# Nanobody design against a tail assembly chaperone

Target, a tail assembly chaperone: MKPSDFFTRAKANEGERMPLSLPDGAPTDEWLLIRGVDSDEFRHAMDDFRRELLVLASVKDEAERAEKTEAARLKLNAALVIGWSFEVEFAEAALLEFLRESPYITAEVDRFASDRRRFFGKRSTGSPTD

Starting nanobody, numbered sequentially along the chain: EVQLVESGGGLVQPGGSLRLSCAASGRTVSIIIAGWFRQAPGQEREFVALILPSFGFTDYSDSAKGRFTISRDNAKNTVYLQMNSLKPEDTGVYFCAADISGEDFDLYWGQGTQVTVSS

The two are predicted to dock like this:
């Protein structure tokens, strides 16, 4: 084997489709296009997130700090999403609302993006494995 | 009410090691995001290490990479920073920050623990 057989960044940047299910588990034809945590864009989002945490350390008002912390976490989650199948324009505001209002999907995005196997070989197609 | 308590700071010679602890107490919570930051006298607070357990992800500043390790003990609601090969430039007050289970979506800060590396 060669060292390049172990490389993950290019596949993470390319992304993979994560199929969506309704809250009761019923499958749909909808999907999100998800980049992996090794991707350049997610890495950039992590740098921004770290800087935001430093800014939040200076915010005295608890309600303001809580609101901004939630916004920062959602924005970090949103950085994993490249696009979607919905017939609605893919835009940051719409994506943030979707992730905020669908916490089970937000949790699945995190698990999907963190699983490097999703971005390799025939098992990287987003289909569930048993 | 949630409180973060740092411990494990102290005086150490260059090349030495320290393990910092950050314990969350008050109520039954899960640590969602946790980090260590430090501040030297006359300097701004700077990032050291971050752990996001849900992503299985850790990140480090350039100065911490290869020498420091952040980890979490879920059973104790405790985050650790293992600091090896300490240098005089690592001297400062180390602060833990944690975002504790999503109910209040708030970032909590500890009071800080002093780390001094001098010969």
């Amino acid at each position: 084997m060669k060292p390049s057989d172990f490389f993950t960044r290019a596949k993470a940047n390319e992304g993979e489709r994560m199929p969506l299910s309704l809250p009761d588990g019923a499958p749909t034809d909808e999907w999100l296009l998800i980049r992996g945590v090794d991707s350049d864009e997610f890495r950039h989002a992590m740098d921004d997130f770290r800087r935001e945490l430093l800014v939040l350390a200076s915010v005295k008002d608890e309600a303001e700090r809580a609101e901004k912390t939630e916004a920062a976490r959602l924005k970090l989650n949103a950085a994993l999403v490249i696009g979607w199948s919905f017939e609605v324009e893919f835009a940051e505001a719409a994506l943030l609302e979707f992730l905020r209002e669908s916490p089970y999907i937000t949790a699945e995005v995190d698990r999907f993006a963190s699983d490097r196997r999703r971005f390799f070989g025939k098992r990287s197609t987003g289909s569930p494995t048993d | 009410e949630v409180q973060l308590v740092e411990s494990g700071g102290g005086l150490v010679q260059p090349g030495g090691s320290l393990r910092l602890s950050c314990a969350a107490s008050g109520r039954t919570v899960s640590i969602i995001i946790a980090g260590w930051f430090r501040q030297a006298p006359g300097q701004e607070r700077e990032f050291v290490a971050l752990i996001l357990p849900s992503f299985g992800f850790t990140d480090y500043s350039d100065s911490a990479k290869g020498r420091f390790t952040i980890s979490r003990d879920n059973a104790k609601n405790t985050v650790y920073l293992q600091m090896n090969s300490l240098k005089p430039e690592d001297t400062g007050v180390y602060f833990c920050a944690a975002d504790i289970s999503g109910e209040d979506f708030d970032l909590y800060w500890g009071q800080g623990t002093q780390v001094t590396v001098s010969s």

All structures and binding outcomes here are predictions from a modeled interface, not measurements.

## 1. D106N

Binder D106, in CDR3, forms a salt bridge with target R65 and rests against A66. Could D106N weaken the interaction?

Prediction: Unlikely; it should stay similar. N106 keeps target A66 but loses the bridge, and binder L107 reaches target T69. The charge appears dispensable. The starting sequence remains the working design.

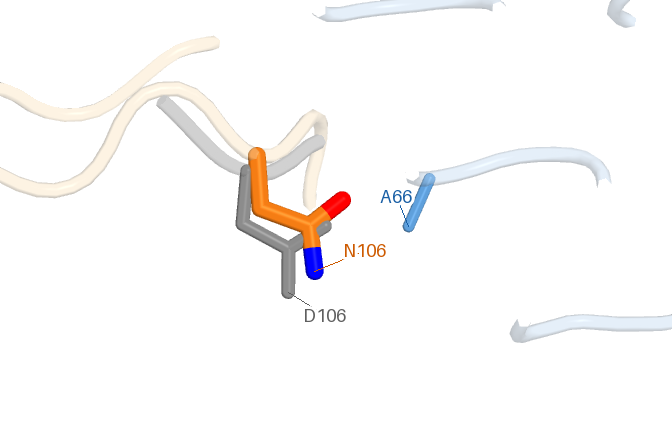
D106N beside target A66, with the old side chain gray, the new one orange and the target blue. Dashes in these pictures mark polar contacts in a single prediction; a bond that most other predictions lack is treated as absent in the text.

## 2. I33S and D99R

Binder I33, in CDR1, touches target F49 and R73, while D99, in CDR3, salt-bridges that arginine. Are I33S and D99R likely to strengthen binding?

Prediction: No, they probably weaken it, and both are dropped. No reliable pose emerges, but lost nonpolar bulk or a positive charge facing target R73 could be responsible.

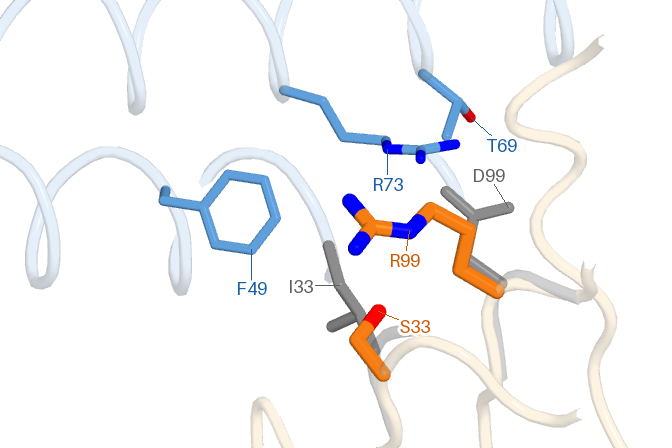
I33S and D99R overlaid on the earlier pose, near target F49, T69 and R73.

## 3. I32D, F55S and F57R

Binder I32, in CDR1, has no lasting contact. In CDR2, F55 meets target F42, L80 and D110, and F57 meets target M46. Do I32D, F55S and F57R make this a weaker binder?

Prediction: No, modeled binding is about unchanged, and the working design stays. In a different pose, D32 pairs with target R50, S55 lacks a partner, and R57 nears the like-charged target R51. These contacts do not explain why binding holds up.

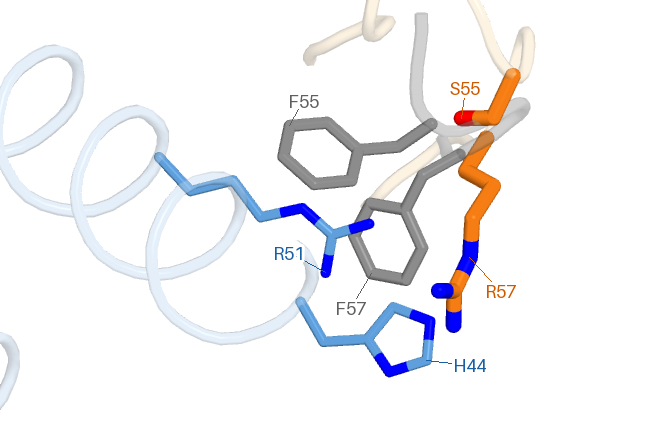
F55S and F57R near target H44 and R51, with the old binder overlaid on the new pose.

## 4. I33W, F55Y and L107T

Binder I33 and F55 have the contacts described above. L107, in CDR3, touches target L53 and hydrogen-bonds to R65 through backbone. After I33W, F55Y and L107T, how well does the nanobody bind?

Prediction: Probably about as well as before, so none is kept. W33 covers target F49, L53 and T69, Y55 hydrogen-bonds to target N77 and D110, and T107 meets target T69. Binder D106 loses its salt bridge, so gains and losses may cancel.

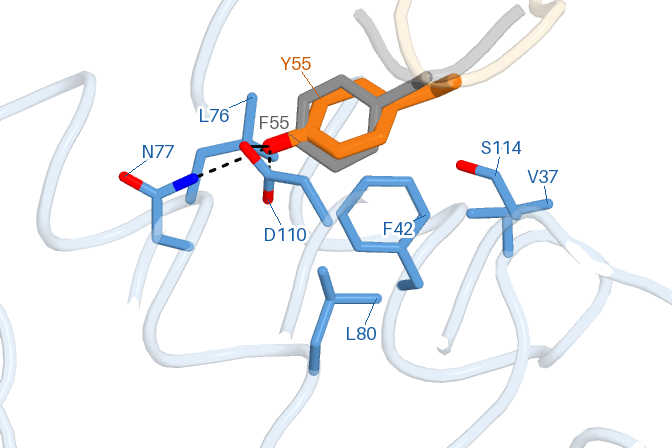
F55Y among target V37, F42, N77 and D110.

## 5. I32D, F105L and D106N

Binder I32 lacks a steady partner, F105 in CDR3 lies against target E70 and R73, and D106 pairs with target R65. Could I32D, F105L and D106N weaken the interaction?

Prediction: Unlikely; they should strengthen it, and this variant becomes the working design. D32 salt-bridges target R73, L105 keeps the phenylalanine's partners, and N106 hydrogen-bonds to target R65. Since D106N alone looks neutral, the new bridge or the smaller leucine may matter more, though neither is isolated.

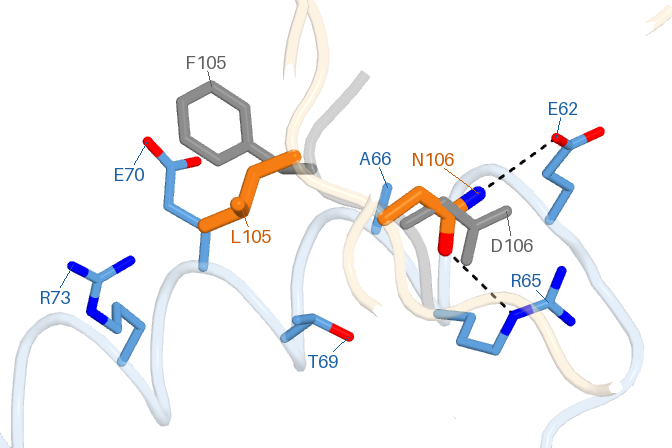
F105L and D106N beside target R65, A66, E70 and R73.

## 6. F55L and F57L

Binder F55 now contacts target V37, F42, L80 and D110, and F57 contacts target M46. Are F55L and F57L likely to strengthen binding?

Prediction: Yes, likely by a large margin, and both join the working design. L55 retains target F42 and D110, and L57 settles against target V37 and F42. Binder L50 gains target L53, L52 gains target F49, and S54 hydrogen-bonds to target D110. Smaller side chains that remain nonpolar may let CDR2 sit more snugly.

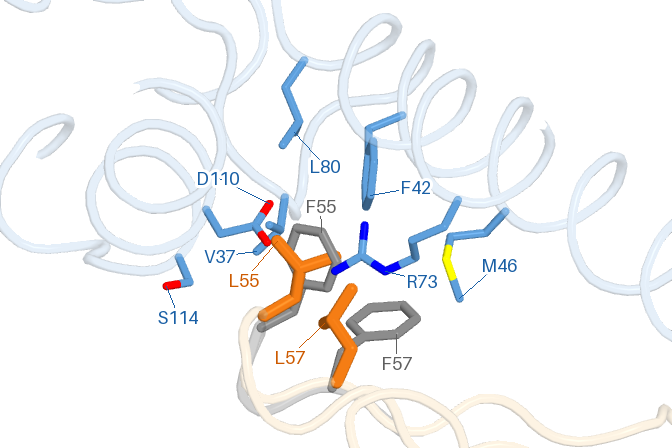
F55L and F57L among target V37, F42, M46 and D110.

## 7. L55N, L57D and L107I

Binder L55 and L57 both touch target F42, and L107 has a backbone hydrogen bond with target R65. Do L55N, L57D and L107I make this a weaker binder?

Prediction: Yes, far weaker in the model, so the working design stands. The pose shifts: N55 and D57 only graze target D47 and R51, respectively, while I107 meets target L54 and A57. Polar groups probably suit the oily patch around target F42 poorly, though the changes cannot be separated.

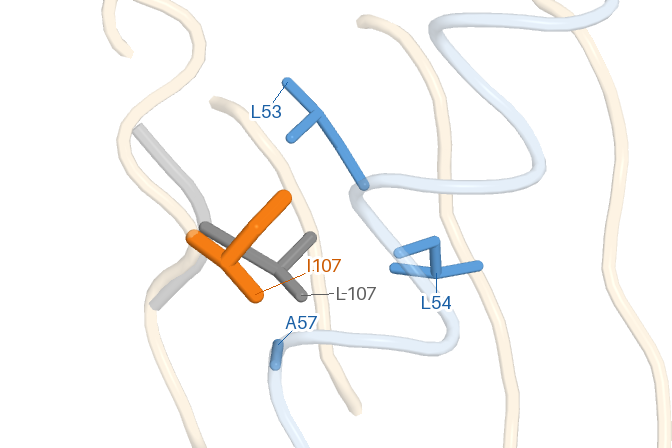
L107I near target L53, L54 and A57, with the old binder overlaid on the new pose.

## 8. L50R and L52F

In CDR2, binder L50 touches target F49 and L53, and L52 touches target M46 and F49. After L50R and L52F, how well does the nanobody bind?

Prediction: Probably far less well, so both leucines stay. The variant cannot be placed with confidence. A buried charge, a bulkier ring, or both may disrupt this nonpolar contact.

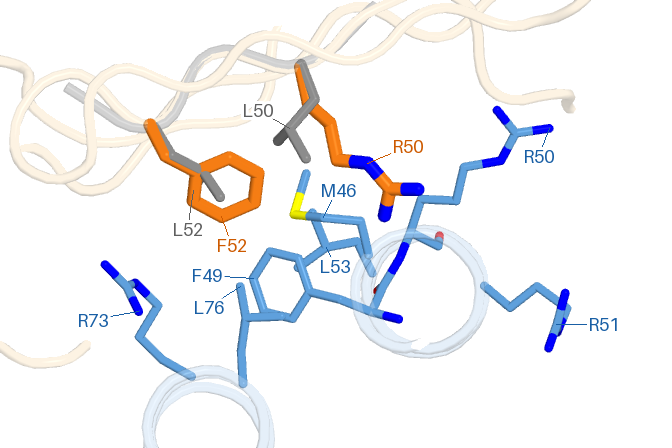
L50R and L52F overlaid on the earlier pose, near target M46, F49, R50 and L53.

## 9. D59F and Y108R

Binder D59, in CDR2, touches target M46 near the like-charged D47. Y108, in CDR3, hydrogen-bonds to target E62. Could D59F and Y108R weaken the interaction?

Prediction: Yes, they likely weaken it greatly, and neither is kept. F59 leans on target R50, R108 only brushes target E62, and binder N106 loses hydrogen bonds to target E62 and R65. Better-matched charges apparently fail to make up for the disturbed bonds.

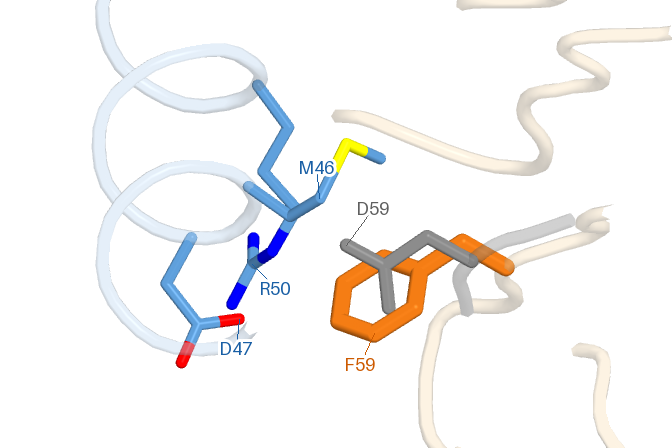
D59F beside target M46, D47 and R50.

## 10. D32L, S54Y and L107N

Binder D32 pairs with target R73, S54 in CDR2 hydrogen-bonds to target R73 and D110, and L107 has its backbone bond with target R65. Are D32L, S54Y and L107N likely to strengthen binding?

Prediction: No, they probably weaken it sharply, and the working design stays. Without a trustworthy pose the new contacts are unknown, but replacing two polar partners of target R73 is a plausible cost.

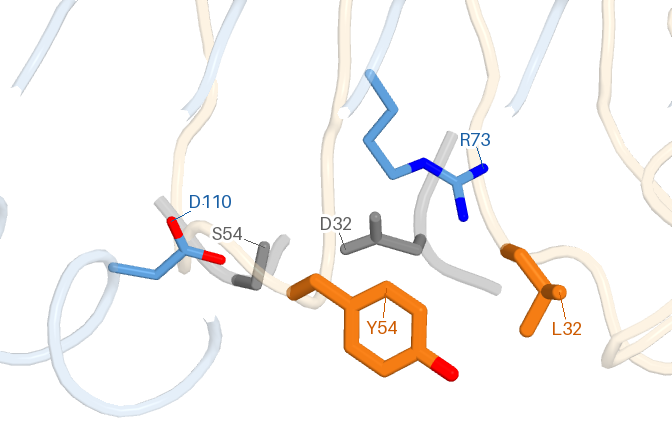
D32L and S54Y near target R73 and D110.

## 11. N106Y and Y108T

Binder N106 hydrogen-bonds to target R65 and the backbone of E62 and A66. Binder Y108 also bonds to target E62. Do N106Y and Y108T make this a weaker binder?

Prediction: Yes, it is expected to be much weaker, so both are discarded. Y106 merely skims target A66 and T69, and T108 has no stable contact. Tyrosine may be too large, and threonine too short, to preserve these hydrogen bonds.

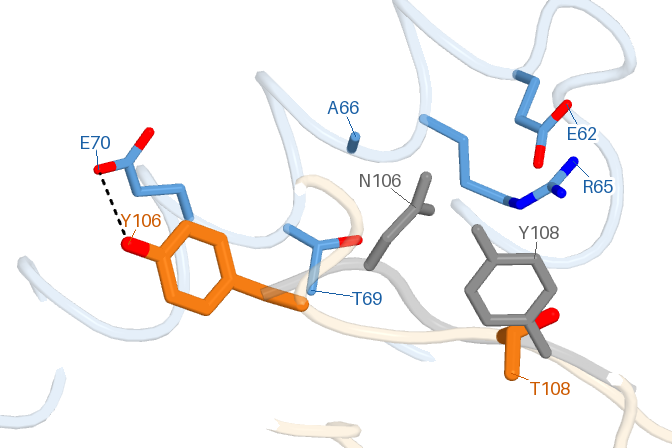
N106Y and Y108T near target E62, R65, A66 and T69.

## 12. I33T

Binder I33 lies against target F49 and R73. After I33T, how well does the nanobody bind?

Prediction: Probably less well, so isoleucine stays. T33 keeps target F49 and hydrogen-bonds to R73, but binder L50, L52 and L57 lose touch with target L53, F49 and F42, respectively. The new bond seems a poor trade for nonpolar packing.

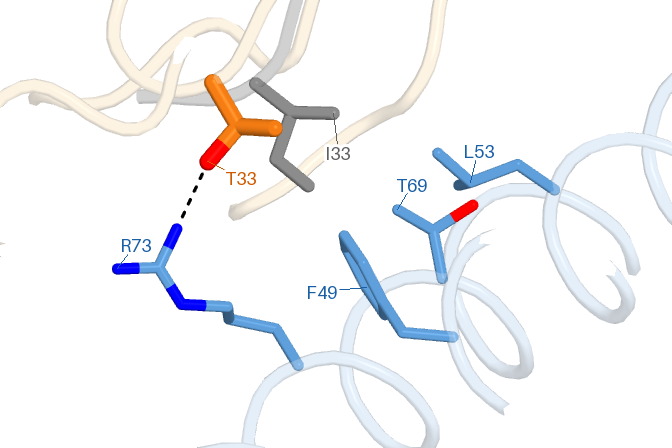
I33T among target F49, L53, T69 and R73.

## 13. I33V

Valine is nonpolar like binder I33, which touches target F49 and R73, but has one less carbon. Could I33V weaken the interaction?

Prediction: Yes, it likely does, and it is not kept. V33 touches target F49 but misses R73, and binder L50 and L52 again lose contacts. Alongside I33T, this suggests that position 33 needs enough bulk, whatever its polarity.

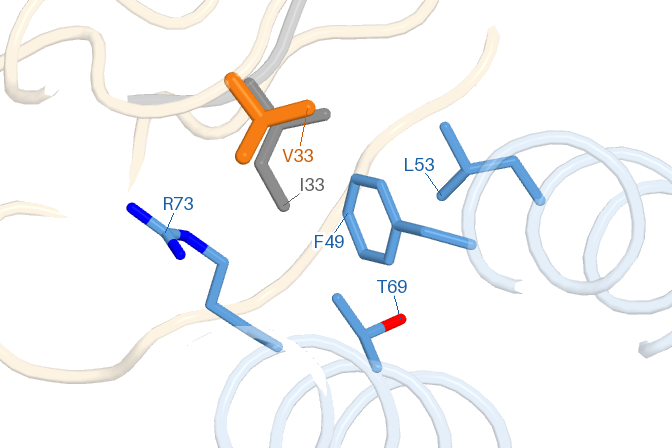
I33V among target F49, L53, T69 and R73.

## 14. D99L

Binder D99, originally paired with target R73, has no consistent contact in the working design. Is D99L likely to strengthen binding?

Prediction: Yes, likely, and it enters the working design. L99 nestles against target F49, T69 and R73. Binder L55 and L107 gain contacts, although L50 and L52 lose some. Leucine plausibly replaces an unpaired charge with useful nonpolar surface.

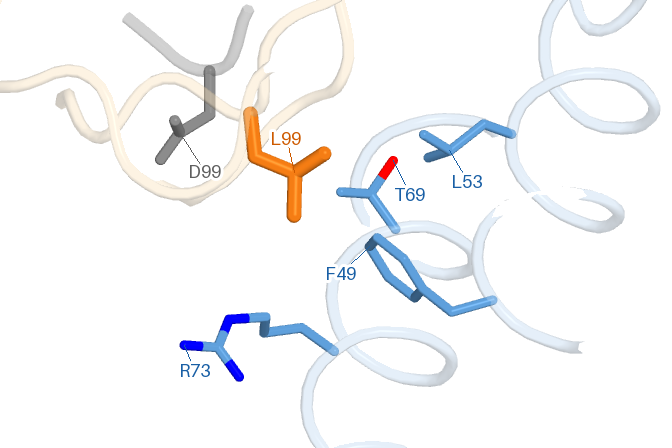
D99L among target F49, L53, T69 and R73.

## 15. D32W and N106M

Binder D32 salt-bridges target R73, and N106 hydrogen-bonds to target E62, R65 and A66. Do D32W and N106M make this a weaker binder?

Prediction: Yes, computed binding is far weaker, and neither is adopted. W32 rests on target R73 and D110, and M106 on target A66. The salt bridge and the hydrogen bonds from binder positions 54 and 106 disappear, suggesting that bulk cannot replace these polar links.

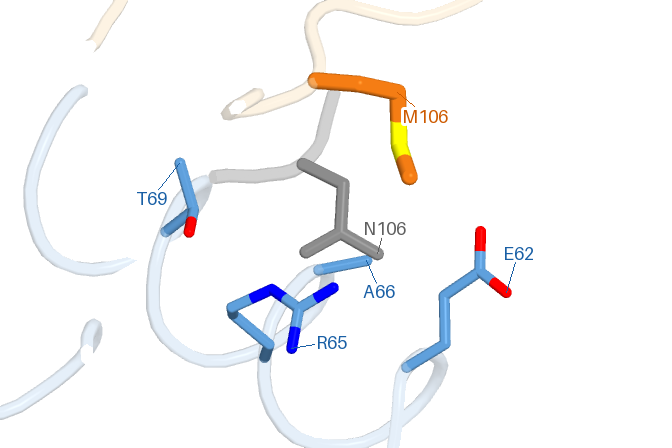
N106M beside target E62, R65, A66 and T69.

## What this target wants

The best design is variant 14, carrying I32D, F55L, F57L, D99L, F105L and D106N. It is predicted to bind far better than the starting nanobody, with a confidently modeled interface.

Its sequence: EVQLVESGGGLVQPGGSLRLSCAASGRTVSIDIAGWFRQAPGQEREFVALILPSLGLTDYSDSAKGRFTISRDNAKNTVYLQMNSLKPEDTGVYFCAALISGEDLNLYWGQGTQVTVSS

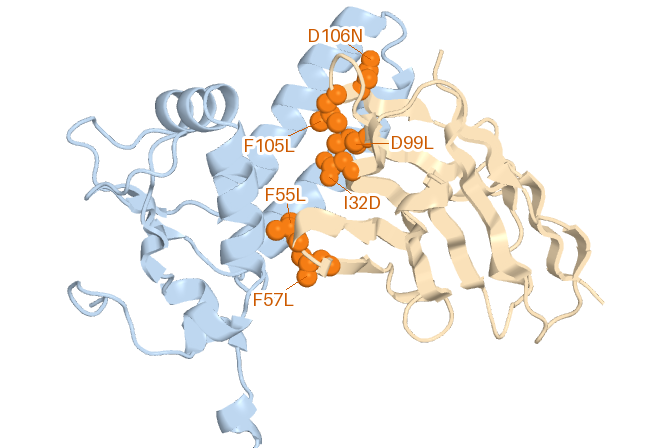
The whole complex, with the target pale blue, the binder pale orange and side chains changed from the start as orange spheres.

The predictions favor medium-sized nonpolar side chains against this largely helical site. Binder L55 and L57 cover target V37, F42 and M46, while binder I33 and L99 meet target F49 and R73. Binder L107 and the untested framework residues F37 and W109 cover the area around target L53.

They also favor specific polar partners: an acid at binder position 32 for target R73, a small hydroxyl at 54 for target R73 and D110, and an amide at 106 for target E62, R65 and A66.

The predictions argue against shortening binder I33. On the less direct evidence of combined changes, they also disfavor polar replacements for binder L55 and L57, added charge or bulk at L50 and L52, replacing D59 and Y108 together, and large nonpolar or aromatic side chains at 32, 54 and 106.